Client: Which surface of the target does this nanobody cover?

Consultant: It covers a patch of 50S ribosomal protein L38e from Candidatus Bathyarchaeota archaeon, where a helix runs through a loop into the last strand, beside the acidic end of another helix. All structures and binding effects here are computed, not measured, and may be mistaken.

Client: Here is the target: MLLVSGTCKITRTYYLAPVQMRRLEIYGMPKQVFDTEEFLALAEDAISCIIKKNDGQTKLKLRTNRYLYTIVMDSAEAKTVLGKIQCPTEEI

And here is the starting nanobody: DVQLQESGGGLVQAGGSLRLSCAASGSILSMYLAGWWRQAPGKEREFVARIRGGTTTRLADSVKGRFTISIDSAENTLALQMNRLKPEDTAVYYCFANSDDQYWGQGTQVTVSS

Structure prediction before any mutation:
């Protein structure tokens, strides 16, 4: 368990254009997912999925109406998972 | 590679019906997922309906009870029956299918006038 960026002090961004800025700040904080079946369930409501491949591992980022979810898995497993999601995907 | 082509879009009065079809160059029944997304002007693309394994359907809440998704195996097409159309249903409708990769059609315009 590590103390990472995204701690409580970031949540205090209530400045100019507060509704839009507040929504963007909340949305920008990713939630890490470790279970593939949980990820697939979240993907049922996803708007889009970003794919980033690094050295045989793949990070998938699901954008939903409220949160950004991330999962890291082997690239072979990622290929299988990507065939099961219904949202648009984009590889970066 | 699979090619997808939508048809059946057009202009219809509110309360009317349209049936969209998506023809596939490969077997639509062999796809893990097939379905429809739509995009209205100035909005992000939104989910409409999908069918998994040719049998298990899910529809967006905004279209439940009005839209039906189905596969016509004889014609090798994915269909979206749209009833009781509302002006809010106006959008470009995109067919998609997943197998070894994700495939998308070019889209068909649906316009619902009041």
């Amino acid at each position: 368990m590590l103390l990472v960026s995204g701690t409580c002090k970031i949540t205090r961004t209530y400045y100019l254009a507060p509704v839009q800025m507040r929504r963007l700040e909340i949305y920008g904080m990713p939630k890490q997912v470790f279970d593939t079946e949980e990820f697939l369930a979240l993907a049922e409501d996803a708007i889009s999925c970003i794919i980033k491949k690094n050295d045989g591992q793949t990070k998938l980022k699901l954008r939903t109406n409220r949160y950004l979810y991330t999962i890291v898995m082997d690239s072979a497993e990622a290929k299988t998972v990507l065939g099961k999601i219904q949202c648009p995907t984009e590889e970066i | 590679d699979v090619q997808l082509q939508e048809s059946g879009g057009g202009l219809v009065q509110a309360g009317g019906s349209l049936r969209l079809s998506c023809a596939a160059s490969g077997s639509i029944l062999s796809m893990y997922l097939a379905g429809w997304w739509r995009q209205a002007p100035g909005k992000e693309r939104e989910f409409v309906a999908r069918i998994r394994g040719g049998t298990t359907t899910r529809l967006a809440d905004s279209v439940k009870g009005r839209f039906t998704i189905s596969i016509d195996s004889a014609e090798n097409t994915l269909a979206l029956q749209m009833n009781r159309l509302k002006p809010e249903d106006t959008a470009v409708y995109y067919c998609f299918a997943n197998s070894d990769d994700q495939y998308w059609g070019q889209g068909t315009q649906v316009t619902v006038s009041s």

How do they meet?

Consultant: The binder's CDR1, CDR3 and framework aromatics lie along target Gly83 to Thr89, while its CDR2 arginines face target Glu44 and Asp45. The binder's own Glu44 pairs with target Arg63. Numbering is sequential along each chain, with no antibody scheme.

Client: Let's compare each candidate with its parent, the best design so far. What does the binder replacement Asn98Met do in CDR3?

Consultant: It is expected to give a much weaker binder. Asn98 rests against target Gly83 and hydrogen-bonds to the backbone of target Ile85. Methionine's side chain cannot donate that bond, which may be why no reliable binding mode emerges.

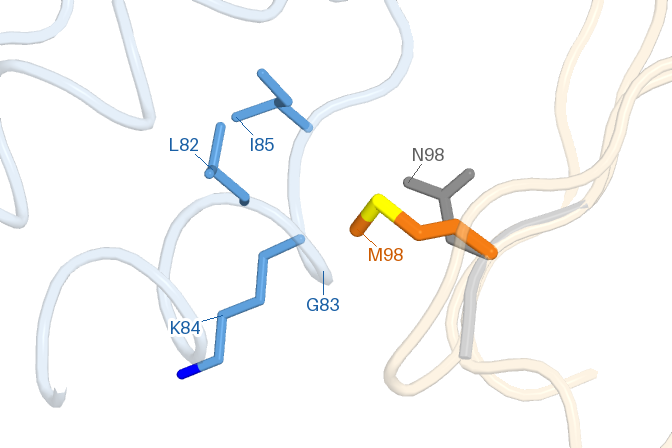
Asn98Met is overlaid on the parent's pose, with the old side chain gray, the new one orange and target Leu82 to Ile85 blue. In every panel, a dashed line is a polar contact in that particular model; the description keeps to bonds found in a majority of the models.

Client: What about Arg58Glu in CDR2?

Consultant: A much weaker binder is expected. Arg58 forms salt bridges with target Glu44 and Asp45 and bonds to the former's backbone. The candidate cannot be placed with confidence, plausibly because glutamate brings negative charge to an already acidic patch.

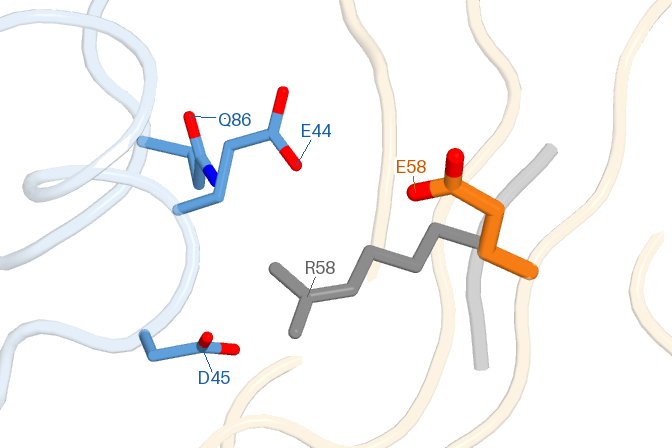
Arg58Glu is shown with target Glu44, Asp45 and Gln86.

Client: And Ser99Leu in CDR3?

Consultant: This candidate is expected to be a far weaker binder. Ser99 only grazes target Gly83, yet with leucine the docking becomes uncertain. That faint contact does not explain so large a loss.

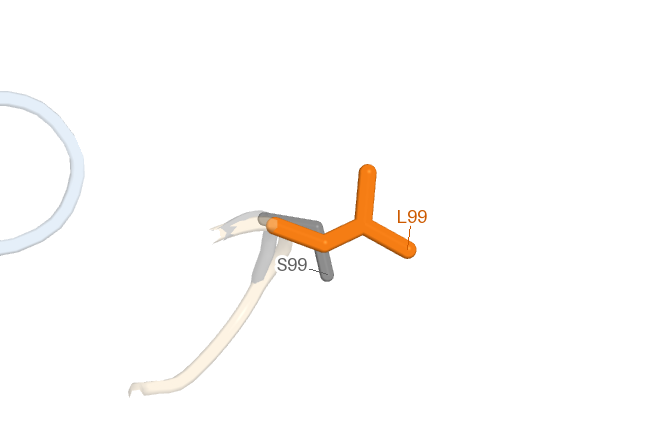
Ser99Leu is overlaid on the parent's pose, with no target residue close enough to draw.

Client: How does Asn98Arg/Asp100Asn fare in the same loop?

Consultant: It is expected to be a weaker binder. In the parent, Asn98 bonds to the target backbone and Asp100 brushes target Lys79, whereas the candidate has no dependable pose. Losing the asparagine's bond may matter, but this pair cannot separate the two effects.

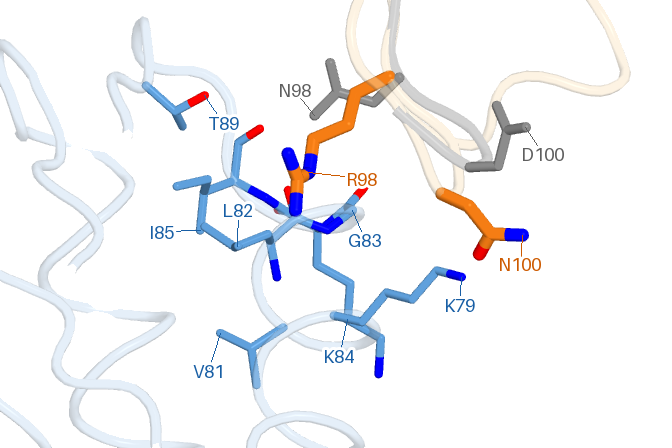
Asn98Arg/Asp100Asn is overlaid on the parent's pose near target Lys79, Gly83 and Ile85.

Client: What happens with Leu33Ile in CDR1?

Consultant: The result is expected to be a stronger binder, and it becomes the parent. Leu33 lies against target Lys84, Ile85 and Gln86. Of these, Ile33 keeps only Gln86 in this model, while binder Tyr32 gains contact with target Gly83. Branching nearer the backbone may seat the loop better, though the contacts alone do not explain the gain.

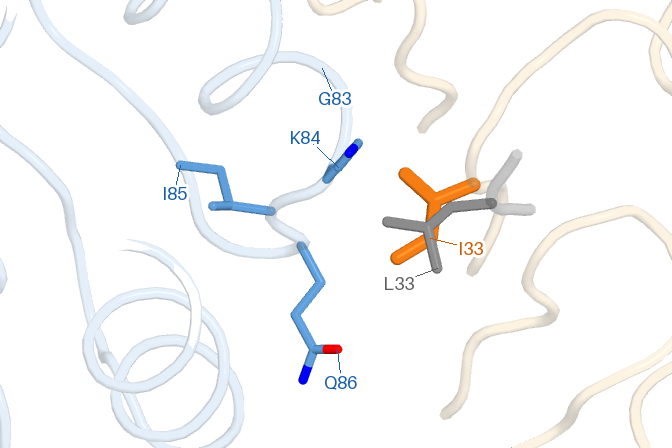
Leu33Ile is shown with target Gly83 to Gln86.

Client: With Ile33 in place, what does Asn98Leu do?

Consultant: It is expected to make a much weaker binder. In this parent, Asn98 bonds to the backbone of both target Leu82 and Ile85. Leucine is similar in size but nonpolar, and yields no trustworthy pose, suggesting that filling the space cannot substitute for the amide.

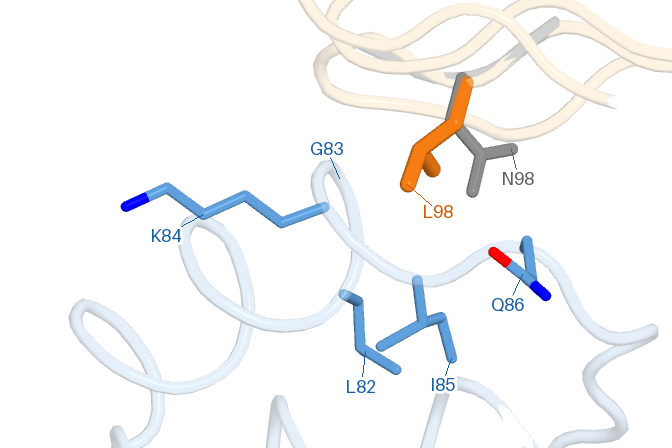
Asn98Leu is overlaid on the parent's pose beside target Leu82 to Gln86.

Client: And Phe96Tyr, at the base of CDR3?

Consultant: A weaker binder is expected. Phe96 leans on target Gln86. Tyrosine keeps that contact and adds a hydrogen bond to the same residue's backbone, while binder Ile33 gains contact with target Lys84. These gains do not explain the decline, although stripping water from the hydroxyl might cost more than the bond returns.

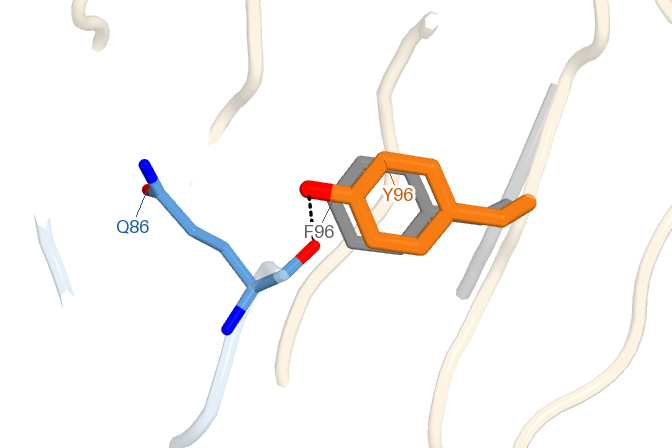
Phe96Tyr is shown with target Gln86.

Client: What about Tyr32Thr/Asp100Gly, across CDR1 and CDR3?

Consultant: This one is expected to be a stronger binder, so both replacements carry forward. Tyr32 sat against target Gly83, whereas Thr32 only skims Gly83 and Lys84. Binder position 100 trades a faint contact with target Lys79 for one with Gly83, and binder Ile33 gains packing against target Lys84. Smaller side chains may let the loops settle, but neither replacement can be credited alone.

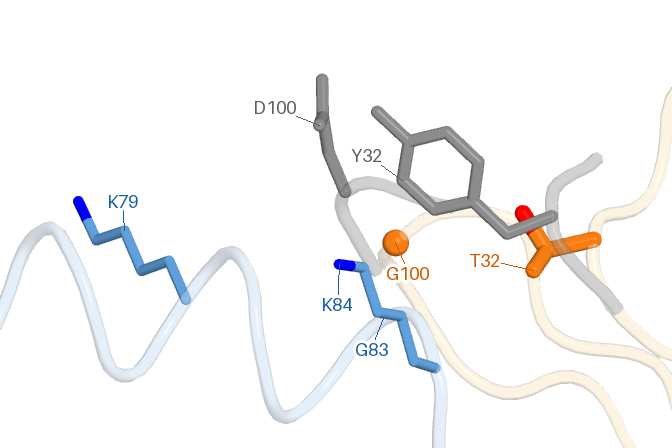
Tyr32Thr/Asp100Gly is shown with target Lys79, Gly83 and Lys84.

Client: How does Arg50Gly/Phe96Asn, in CDR2 and CDR3, compare with that parent?

Consultant: It is expected to be a far weaker binder. Arg50 forms a salt bridge with target Glu44 and a hydrogen bond with target Gln86, against which both it and Phe96 rest. No convincing complex emerges, probably because the pair removes charge pairing and packing together.

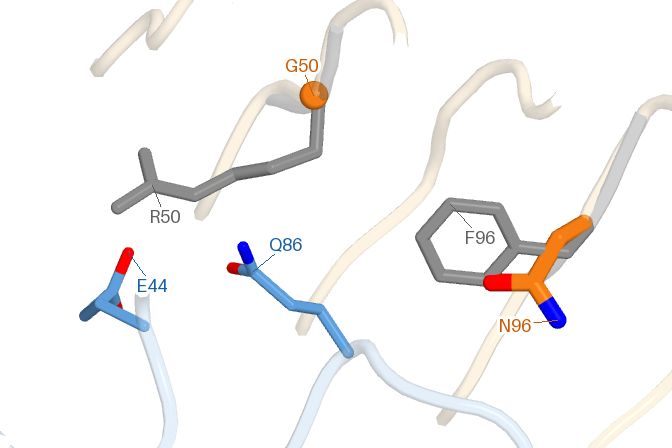
Arg50Gly/Phe96Asn is overlaid on the parent's pose beside target Glu44 and Gln86.

Client: What does Gly53Arg do in CDR2?

Consultant: Predicted binding is about the same, and the parent stays. Neither residue makes a lasting contact with the target, so the added charge apparently finds no partner.

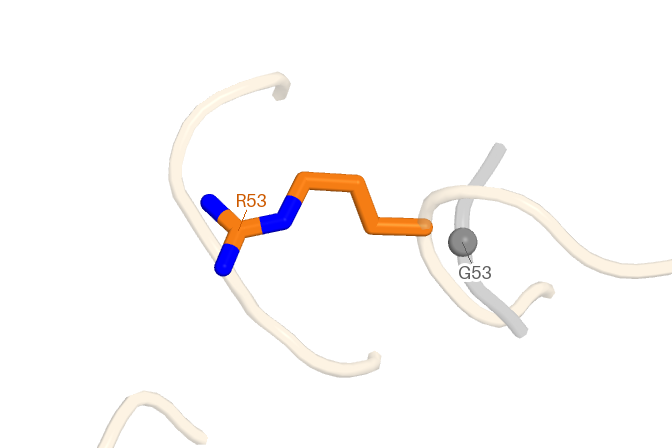
Gly53Arg is shown with no target residue close enough to draw.

Client: And Arg52Met/Arg58Trp in that loop?

Consultant: Expect a much weaker binder. Arg52 pairs with target Glu44 and bonds to the backbone of target Lys84, while Arg58 engages target Glu44 and Asp45. With both replaced, the placement is unresolved. Hydrophobic bulk seems a poor substitute for positive charge here.

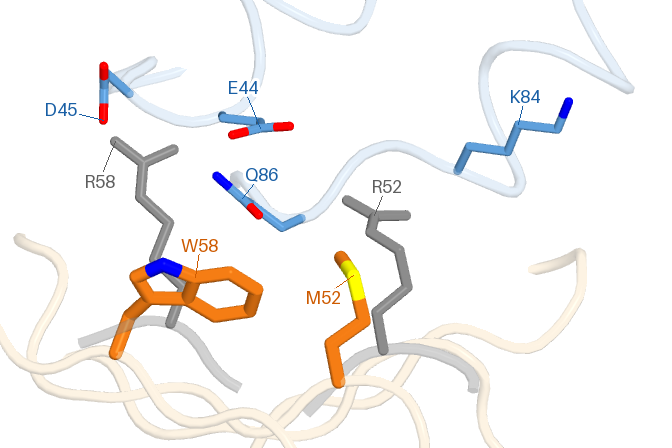
Arg52Met/Arg58Trp is shown with target Glu44, Asp45, Lys84 and Gln86.

Client: What about Asn98Val?

Consultant: The candidate is expected to be a much weaker binder. Valine's side chain cannot reproduce the bonds from Asn98 to target Leu82 and Ile85, a likely reason that no reliable pose appears.

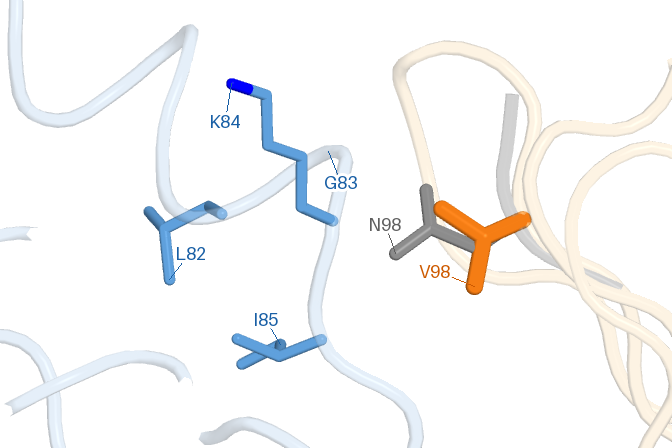
Asn98Val is overlaid on the parent's pose beside target Leu82 to Ile85.

Client: How does Arg52Glu fare?

Consultant: A far weaker binder is predicted. The arginine's links to target Glu44 and Lys84 disappear, and glutamate finds no steady partner. Binder Ile33 also loses target Ile85, while target Gln86 loses its packing with binder Phe47 and its hydrogen bond with binder Arg50. Charge repulsion may be loosening the neighboring interface.

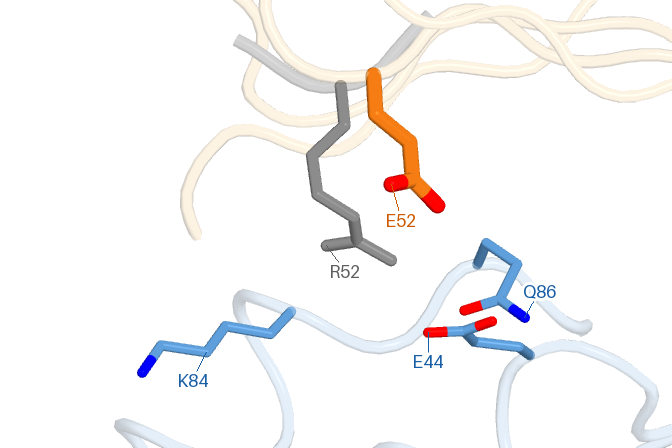
Arg52Glu is shown with target Glu44, Lys84 and Gln86.

Client: And Ile33Asn in CDR1?

Consultant: It is expected to be a much weaker binder. In this parent Ile33 covers target Lys84, Ile85 and Gln86, but asparagine hardly reaches Gln86 and the nanobody shifts. Binder Arg50 gains a bond to the backbone of target Glu44, yet binder Arg58 stops packing there, and binder Trp37 and Phe47 stop packing against target Gln86. A nonpolar side chain at 33 seems to keep the surfaces aligned.

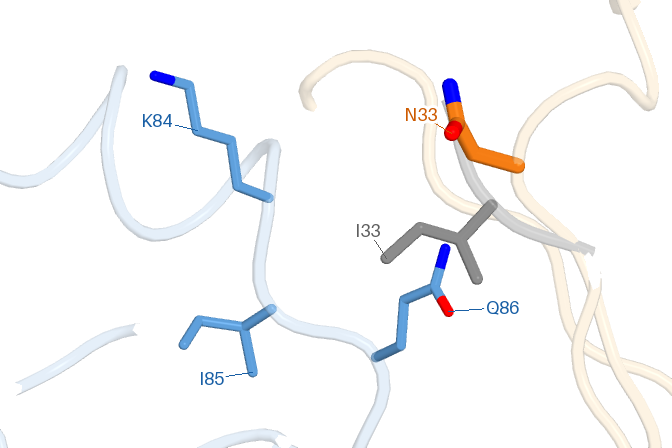
Ile33Asn is shown with target Lys84, Ile85 and Gln86.

Client: What happens next door with Ala34Val?

Consultant: This is expected to be a stronger binder, and it becomes the parent. Neither residue touches the target consistently, so contacts do not explain the gain. Valine might support the loop from within the nanobody.

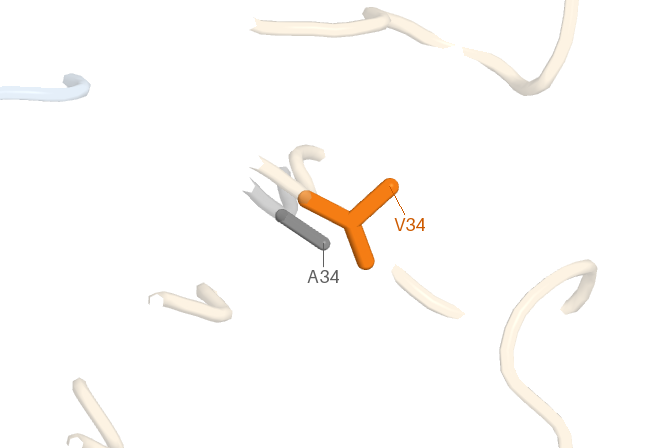
Ala34Val is shown with no target residue close enough to draw.

Client: What does Arg50Asn/Asn98Thr do?

Consultant: It is expected to yield a much weaker binder. Asn50 lacks the arginine's salt bridge to target Glu44 and only brushes target Gln86. Thr98 skims target Gly83 and Ile85 without the former backbone bonds. Binder Ile33 also loses target Ile85, although binder Glu44 gains contact with target Ile47. Both new residues are polar, so reach and geometry probably matter too.

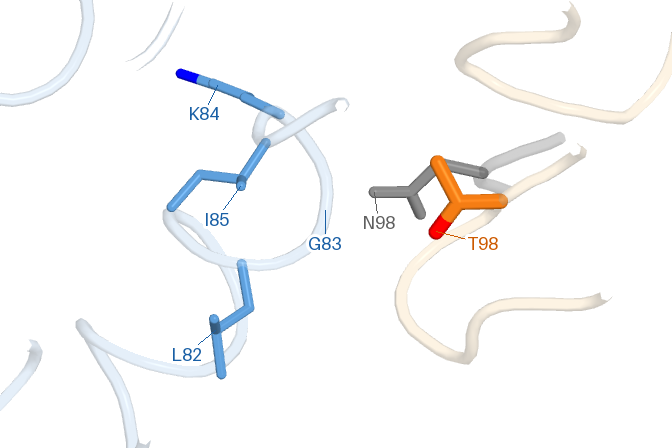
The Asn98Thr replacement is shown with target Leu82 to Ile85.

Client: And Arg58Asn/Asn98His?

Consultant: A much weaker binder is expected, with no well-defined pose. Asparagine lacks the charge that Arg58 offers target Glu44 and Asp45, and histidine's ring may fit poorly where Asn98 meets the target backbone. Either or both could be responsible.

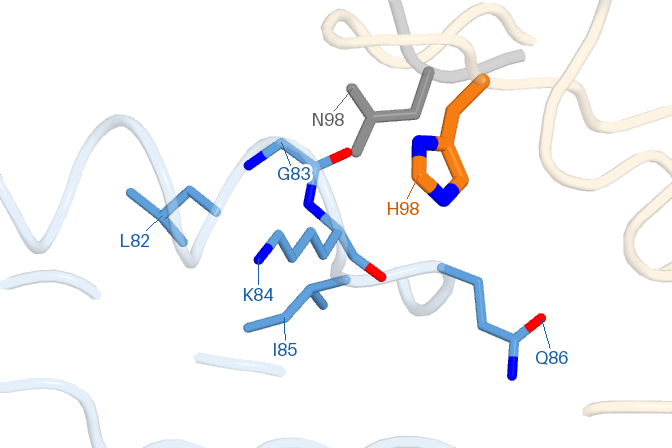
The Asn98His replacement is shown with target Leu82 to Gln86.

Client: What about Asn98Arg by itself?

Consultant: That is expected to be a far weaker binder. The bonds from Asn98 to target Leu82 and Ile85 give way to an uncertain placement. Arginine can donate hydrogen bonds, but is probably too long for this close approach beside target Gly83.

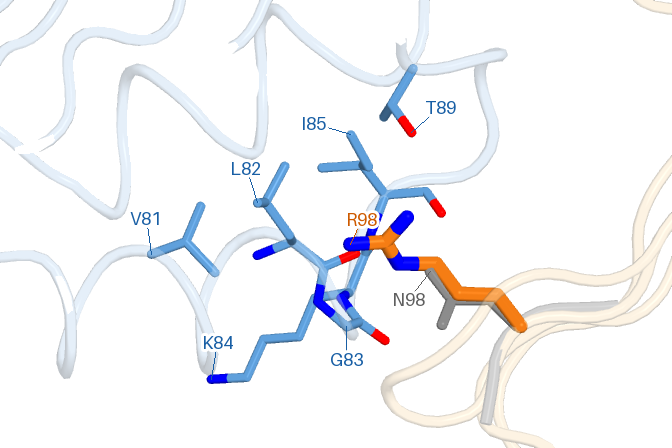
Asn98Arg is overlaid on the parent's pose near target Val81 to Ile85 and Thr89.

Client: Which design comes out best overall?

Consultant: The one carrying Tyr32Thr/Leu33Ile/Ala34Val/Asp100Gly. It is expected to be a much stronger binder than the start, and its interface is confidently modelled.

Its sequence is: DVQLQESGGGLVQAGGSLRLSCAASGSILSMTIVGWWRQAPGKEREFVARIRGGTTTRLADSVKGRFTISIDSAENTLALQMNRLKPEDTAVYYCFANSGDQYWGQGTQVTVSS

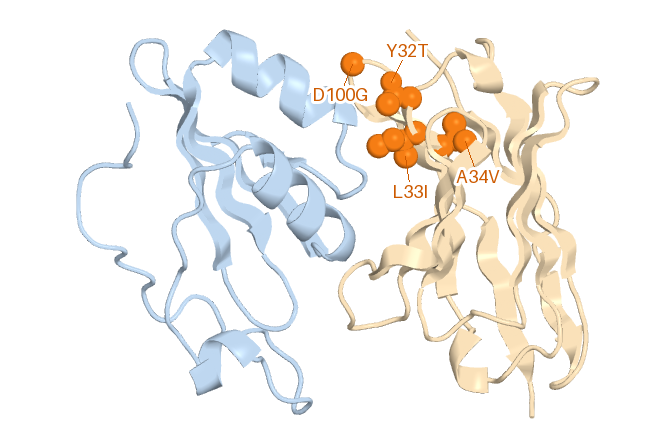
The whole final complex shows the target in pale blue and the binder in pale orange, with side chains that differ from the start as orange spheres.

Client: So what does this target want from a binder?

Consultant: The predictions favor arginines at binder positions 50, 52 and 58 around target Glu44 and Asp45, and a compact amide, Asn98, against the backbone of target Leu82 and Ile85. They also favor nonpolar packing against target Gln86 from binder Ile33 and Phe96. Binder Trp37, Gln102 and Trp104 hold the target's Gln86 to Thr89 stretch, and binder Glu44 pairs with target Arg63, though no candidate tests those positions.

Around that core, the predictions favor Val34 and the smaller Thr32 and Gly100 together. They argue against removing or reversing the CDR2 charges, replacing Asn98, or placing asparagine at 33, tyrosine at 96 or leucine at 99.